User: What surface does this nanobody cover on its target, an inclusion body protein from Bacteroidota?

Target: MPNKVINVNIVIDTSRLMNDIKNPSKDQNNPTGINHTYQYMVVSDGASISGQGTGDLSFQAKQGDVVRFYATSEYDNFDQPVIVYSLFKFGGDDVFLKPNFEFQAFPGHDTIVPSGFNPLSVKKVQQDFWFAQNTVNKKGTENYGLRFALYDTDLNLYGYFQWDPTIIAK

Starting binder: QVQLVEYGGGSVQAGGYLRLSCVASGSIDSNYVVGWYRQAPGKERELVASILGGDYTYYADSVKGRFTISRDNAKNTVYLQMNSLKPEDTAVYYCAAHNVIDDSDLYWGQGTQVTVSS

This is the structural model for those sequences.
Amino acid sequence: MPNKVINVNIVIDTSRLMNDIKNPSKDQNNPTGINHTYQYMVVSDGASISGQGTGDLSFQAKQGDVVRFYATSEYDNFDQPVIVYSLFKFGGDDVFLKPNFEFQAFPGHDTIVPSGFNPLSVKKVQQDFWFAQNTVNKKGTENYGLRFALYDTDLNLYGYFQWDPTIIAK
Amino acid sequence: QVQLVEYGGGSVQAGGYLRLSCVASGSIDSNYVVGWYRQAPGKERELVASILGGDYTYYADSVKGRFTISRDNAKNTVYLQMNSLKPEDTAVYYCAAHNVIDDSDLYWGQGTQVTVSS
């Protein structure tokens, strides 16, 4: 069976987070802990086992599969952008080869944007993409720590946050 | 640059208790996950408990309710309190740490033997 890339998209409910937590940590090394209700993790339905759209996710993966995590605000980072800056093993099995996910930018990736809406027209543009990547070592249950920064609409730092998602590779 | 030394291993009878210490030579702060692993003869090494800062702990199902991990930042030390010990807990126990920001491997201690007789 050929190895595959599993893409996991994380949407953070930044408006509720800012409403609930007024003075989060401004220390990158000591982020504010949050519960698992602000985060919506989505993977292709064919890979999902359970926890689709939640702060804990179970998905099908095998040794040699590559997992990528993307994160954005509920505004697609247009407003209140989030940047994941650490995704690391905290507990459980050694599901992934490395204890920390590797952060990558892929500059100049082609994408489509609208150029008109009546009729719909599109154009290709180039855009940088950012994600955290690791390779599956074995099936099992791993607890991660995930840390992200949140910025306001003016791009001023609002604070640093973390939670400990459970991810199950079956 | 982080060196870890385990203390507190030994032999006890089932139902007894031990407290392991992991002393770090370098500062271990909220950027470090510190874990206790164990390896019994003929078995793979397994993570039994870990701690990140003061906020988050993890326990393997086999030790929940019996083992407690804790941290003393002033002494740069992580403890594993092991209560209600069973013969199945017999293993070499290793302290390990990794920095969650830097892309570095785990730092490992030399291990300490725990033997639980029935």

Advisor: It covers the target's strand residues F88, K89 and F90 and nearby loops bearing N29, P99 and N100. Numbering is sequential along each chain. All structures and effects here are computed predictions, unconfirmed by experiment.

User: Binder V100 in CDR3 touches target F88, and its backbone hydrogen-bonds to S86. Does V100A weaken binding?

Advisor: Yes, the predicted loss is large. No reliable pose emerges, perhaps because alanine is too small to cover F88.

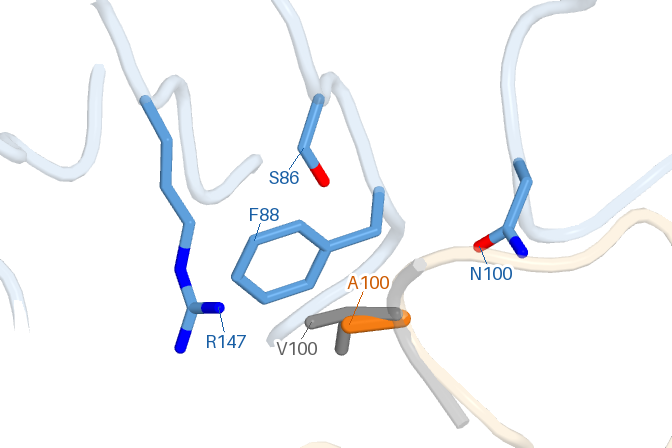
V100A near target S86 and F88, with the old side chain gray, the new orange and target residues blue. Throughout, dashed lines are the polar contacts of just the one model drawn; some don't hold up in repeat predictions, and the text doesn't count them.

User: Binder N31 hydrogen-bonds to target N29 and R147, while V100 and I101 touch target F88 and Y85. Is N31T with V100L and I101Q likely to be harmful?

Advisor: Yes, likely very harmful. The binder cannot be placed with confidence, and no single substitution can be blamed.

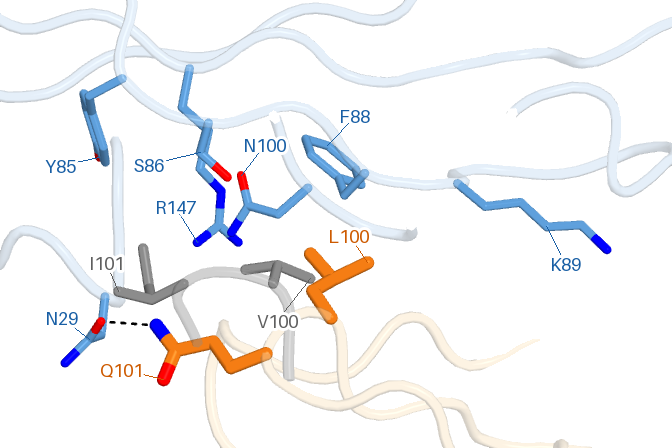
V100L and I101Q near target Y85 and F88.

User: Verdict on N31Y, at that same contact with target N29 and R147?

Advisor: Strongly detrimental, as modelled. The pose is uncertain; a bulky ring may not reproduce the small amide's hydrogen bonds.

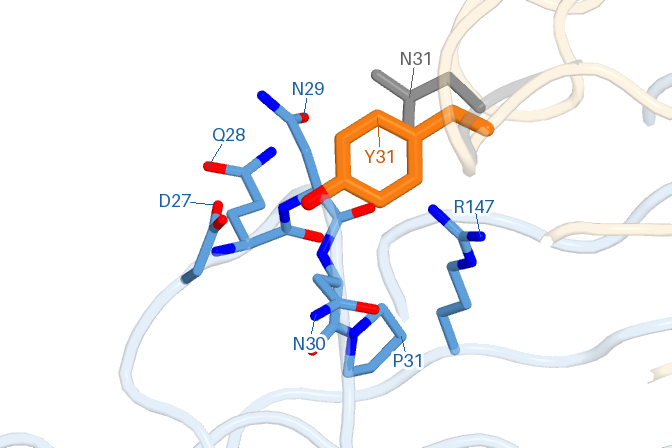
N31Y laid onto the earlier pose, near target N29 and R147.

User: Binder H98 lies against target K89 and P99, hydrogen-bonding to the K89 backbone. Is H98T with N31T worth it?

Advisor: Probably not; binding is predicted to fall sharply. No dependable pose remains, possibly because two polar contacts are disturbed together.

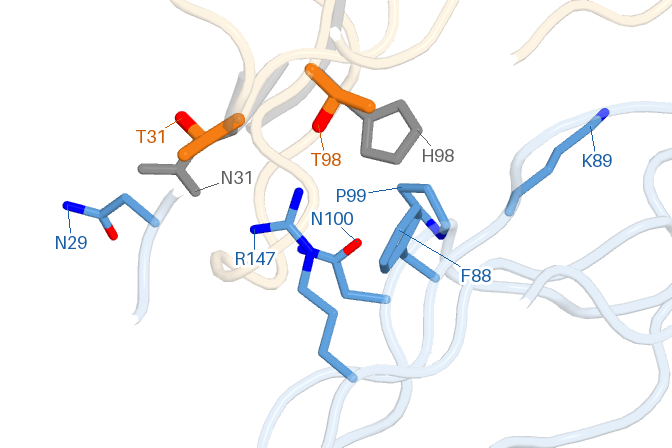
N31T and H98T laid onto the earlier pose, near target N29, K89 and P99.

User: Binder L106 has no steady target contact. My colleague thinks L106Y binds more poorly. Is that true?

Advisor: No, it is predicted to bind more strongly and becomes the working design. Tyrosine reaches target P99, and aromatic rings pack well against proline. That seems to outweigh the hydrogen bonds lost by binder S30 and Y56.

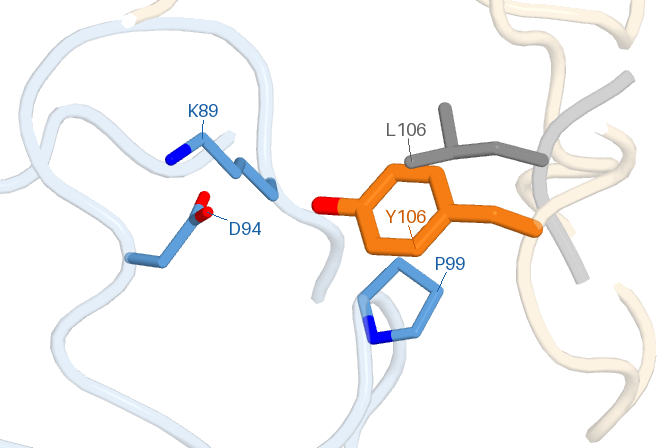
L106Y near target K89, D94 and P99.

User: Binder S30 now only grazes target N29, and binder S104 grazes P99 and N100. Does S30I with S104A weaken binding?

Advisor: Yes, in the prediction it does. Isoleucine meets target N30 and alanine skims P99, contacts that do not explain the decline.

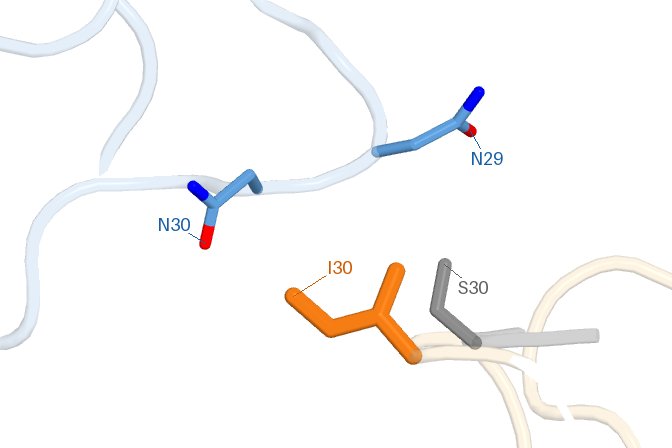
S30I near target N29 and N30.

User: Binder D103 sits near target E102, another negative charge. Is D103N likely to be harmful?

Advisor: Yes, likely very harmful. Asparagine only brushes target N100 and E102. The repulsion goes and binder S30 and Y56 regain contacts, so the loss has no evident cause.

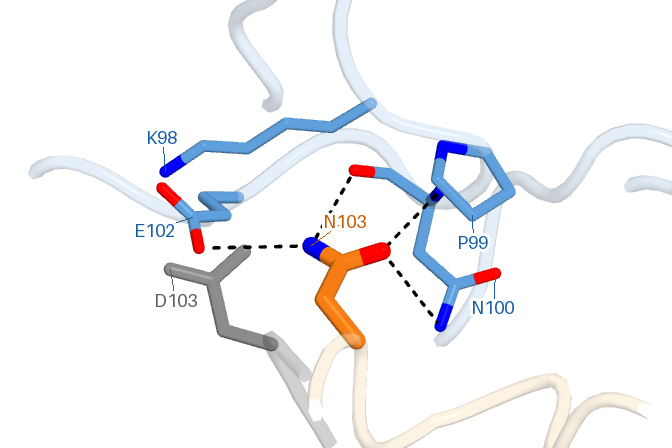
D103N near target N100 and E102.

User: Binder T57 hardly reaches target F90, and binder S104 hardly reaches P99 and N100. Verdict on T57Y with S104Y?

Advisor: Predicted neutral, so neither is kept. Binder Y57 stays marginal, and Y104 rests against target E102 without apparent net benefit.

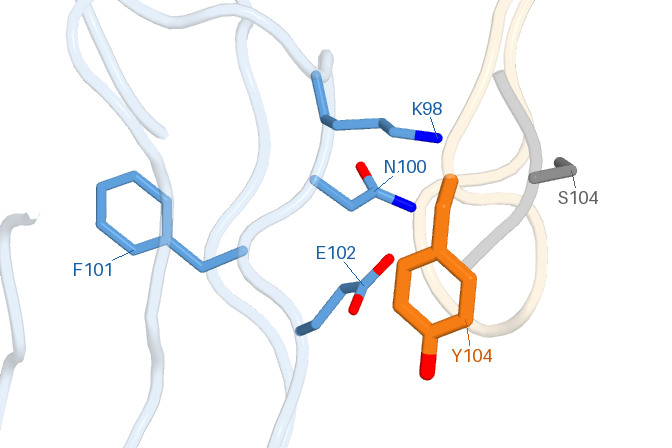
S104Y near target N100 and E102.

User: Binder Y58 in CDR2 covers target F90, G91 and G92, hydrogen-bonding to the G92 backbone. Is Y58H worth it?

Advisor: Probably not; binding is predicted to fall. Histidine keeps target F90 and G91 and bonds to N143, but loses G92. Tyrosine's longer reach probably suits this exposed glycine backbone.

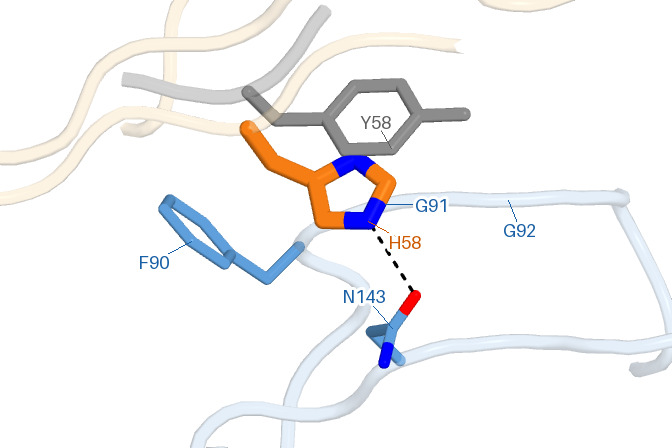
Y58H near target F90, G91, G92 and N143.

User: The backbone of binder N99 bonds to target N100, and binder V100 contacts S86 and F88. Is my colleague right that N99L with V100Y binds more poorly?

Advisor: Yes, far more poorly by prediction. This step yields no trustworthy pose. Tyrosine may crowd target F88, though the leucine could also be responsible.

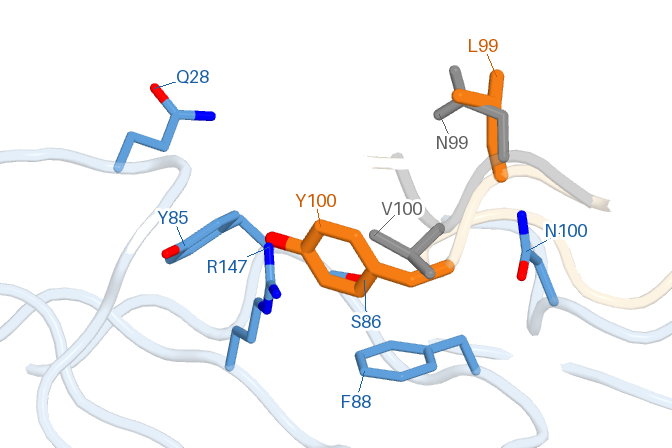
N99L and V100Y laid onto the earlier pose, near target F88 and N100.

User: Binder V33 touches target F88 and F90, binder H98 holds K89 and P99, and binder D105 skims P99. Do V33Q, H98Y and D105E together weaken binding?

Advisor: Yes, a large drop is predicted, with no reliable placement. A polar glutamine may suit the two phenylalanines poorly, but this step does not isolate it.

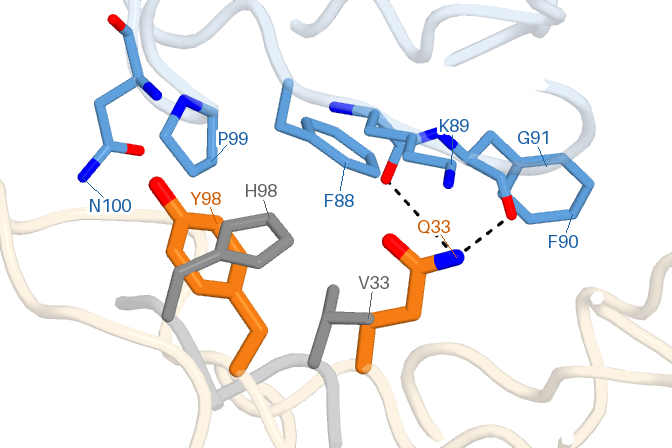
H98Y and V33Q near target F88, K89, F90 and P99.

User: Back at the contact with target S86 and F88, is V100T likely to be harmful?

Advisor: Yes, likely harmful. Threonine keeps both contacts and adds a hydrogen bond to target R147. Its valine-like shape may preserve the pose where alanine does not, while partly burying a hydroxyl may cost more than the bond returns.

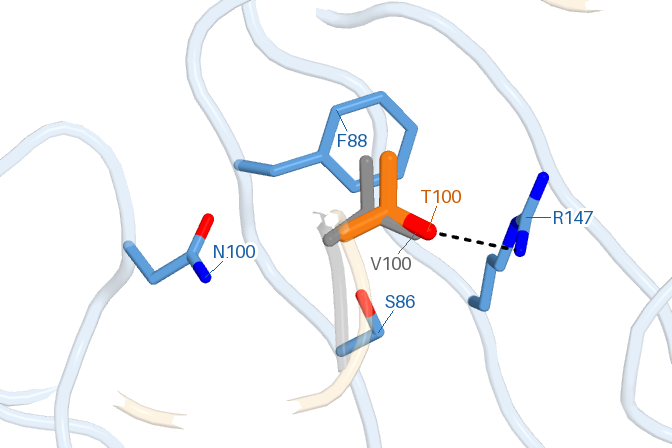
V100T near target S86, F88 and R147.

User: Verdict on H98M, replacing the ring against target K89 and P99?

Advisor: Detrimental, as computed. Methionine touches target P99 and N100 but gives up K89, and binder D102 loses its backbone bond, although binder S30 and I101 gain contacts. The likely problem is that methionine's side chain cannot donate a hydrogen bond.

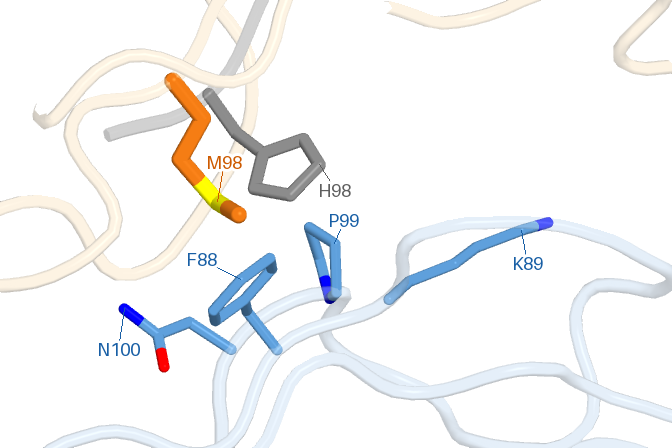
H98M near target K89, P99 and N100.

User: Binder L52 lies on target F88 and F90. I'm thinking about L52R. Worth it?

Advisor: Probably not; predicted binding falls steeply. Arginine still touches both rings but brings its charge near target R147, which probably repels it.

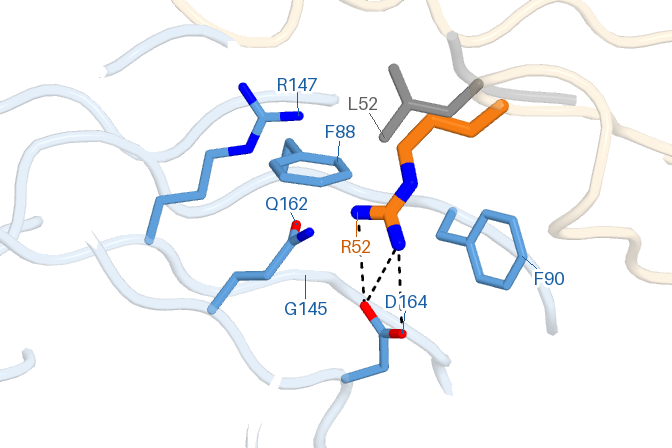
L52R near target F88, F90 and R147.

User: Binder S30 grazes target N29, and binder S50 hydrogen-bonds to the F90 backbone. My colleague expects S30G with S50R to bind more poorly. Do you agree?

Advisor: Yes, the modelled loss is large. Glycine's backbone bonds to target R147, while arginine touches F90 without serine's bond. Binder Y56 gains contacts, but E44, L47 and H98 lose some, suggesting that arginine's bulk shifts the binder.

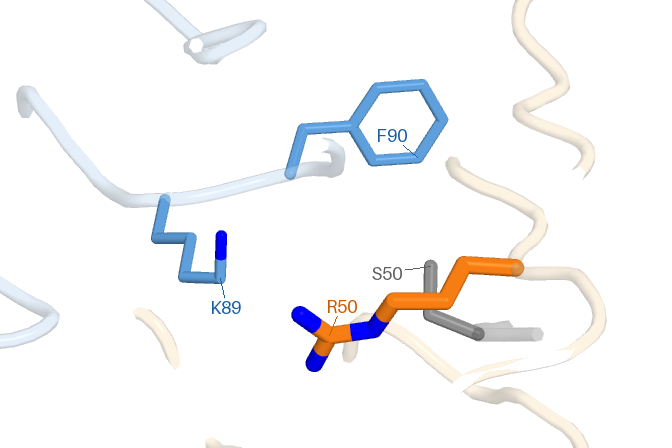
S50R near target K89 and F90.

User: Binder N31, H98 and D102 hydrogen-bond to target N29, K89 and N100, respectively. Do N31Q, H98W and D102T together weaken binding?

Advisor: No, they are predicted to strengthen it, and all join the working design. Glutamine touches target N29 without the bond, threonine keeps the backbone bond to N100, and tryptophan retains the K89 bond and packing on K89 and P99. Binder Y37 also gains a bond to target D94. Tryptophan offers a larger ring that still has an NH donor, which may help, but the credit belongs to the set.

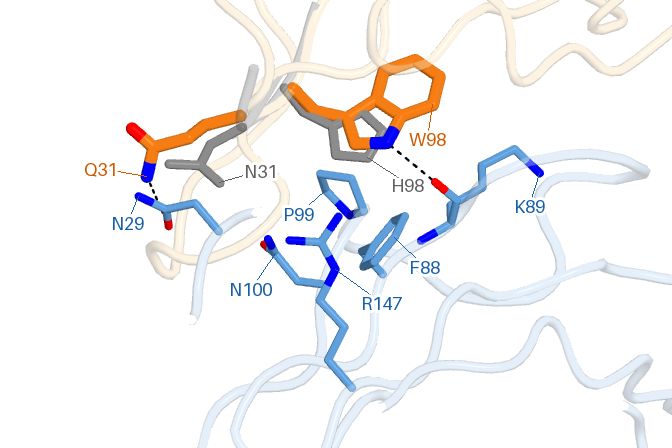
H98W and N31Q near target N29, K89 and P99.

User: Binder V33 sits on target F88 and F90, and binder N99 bonds through its backbone to target N100. Is V33D with N99S likely to be harmful?

Advisor: Yes, likely very harmful. The pose becomes uncertain. Burying a carboxylate against aromatic rings is a plausible cause, though serine may contribute.

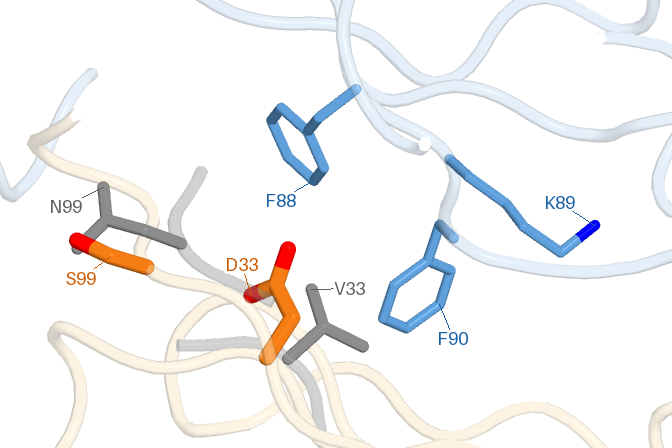
V33D and N99S laid onto the earlier pose, near target F88 and F90.

User: Binder Y56 touches target F90, and binder D103 lies against the like-charged target E102. Verdict on Y56K with D103N?

Advisor: Beneficial in the prediction, and both are kept. Lysine still touches target F90 and forms a salt bridge with D164. Asparagine rests on target E102 and bonds to the F103 backbone, while binder I101 gains a backbone bond to target N100. Since D103N alone fares badly in the earlier design, its effect may depend on K56 or the intervening substitutions.

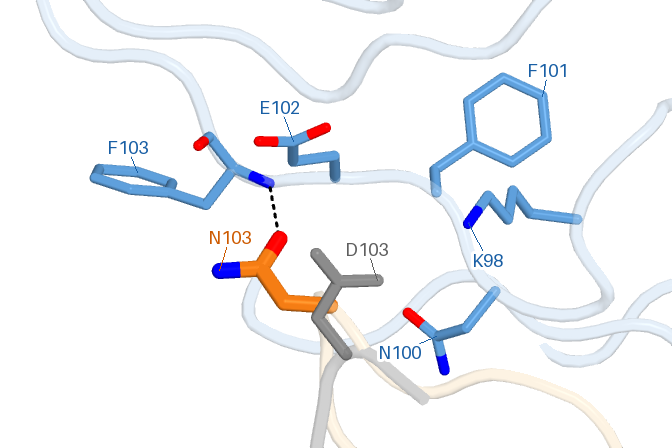
D103N near target N100, E102 and F103.

User: Which design comes out best?

Advisor: The one carrying N31Q, Y56K, H98W, D102T, D103N and L106Y. It is predicted to bind far better than the start, with a confidently modelled interface.

Final binder: QVQLVEYGGGSVQAGGYLRLSCVASGSIDSQYVVGWYRQAPGKERELVASILGGDKTYYADSVKGRFTISRDNAKNTVYLQMNSLKPEDTAVYYCAAWNVITNSDYYWGQGTQVTVSS

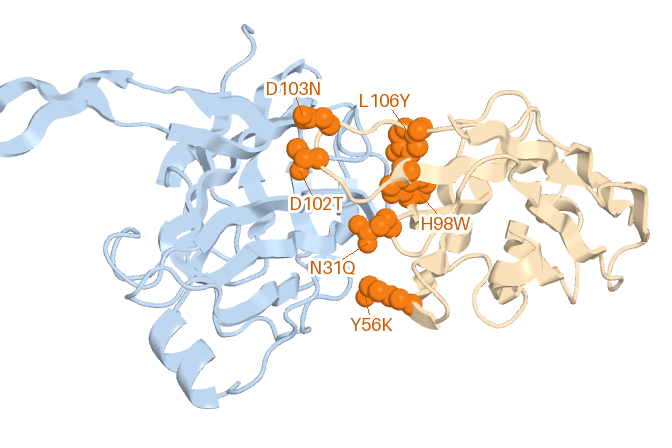
The final complex, with the target pale blue, the binder pale orange and side chains that differ from the start as orange spheres.

User: What does this target want from a binder?

Advisor: The predictions favor nonpolar cover for target F88 and F90, from binder V33, L52 and V100. Around that patch they favor hydrogen bonds to the target backbone, from a small serine at 50, tyrosine at 58 and an NH-bearing ring at 98, plus an aromatic at 106 against target P99. In combination, they also favor lysine at 56 facing target D164 and a neutral amide at 103 beside target E102.

They disfavor shrinking binder V100 or making it polar, shortening Y58, placing arginine near target R147 and putting tyrosine at 31. Polar residues at 33 and bulk at 50 or 100 also look risky, though that evidence comes only from combined substitutions.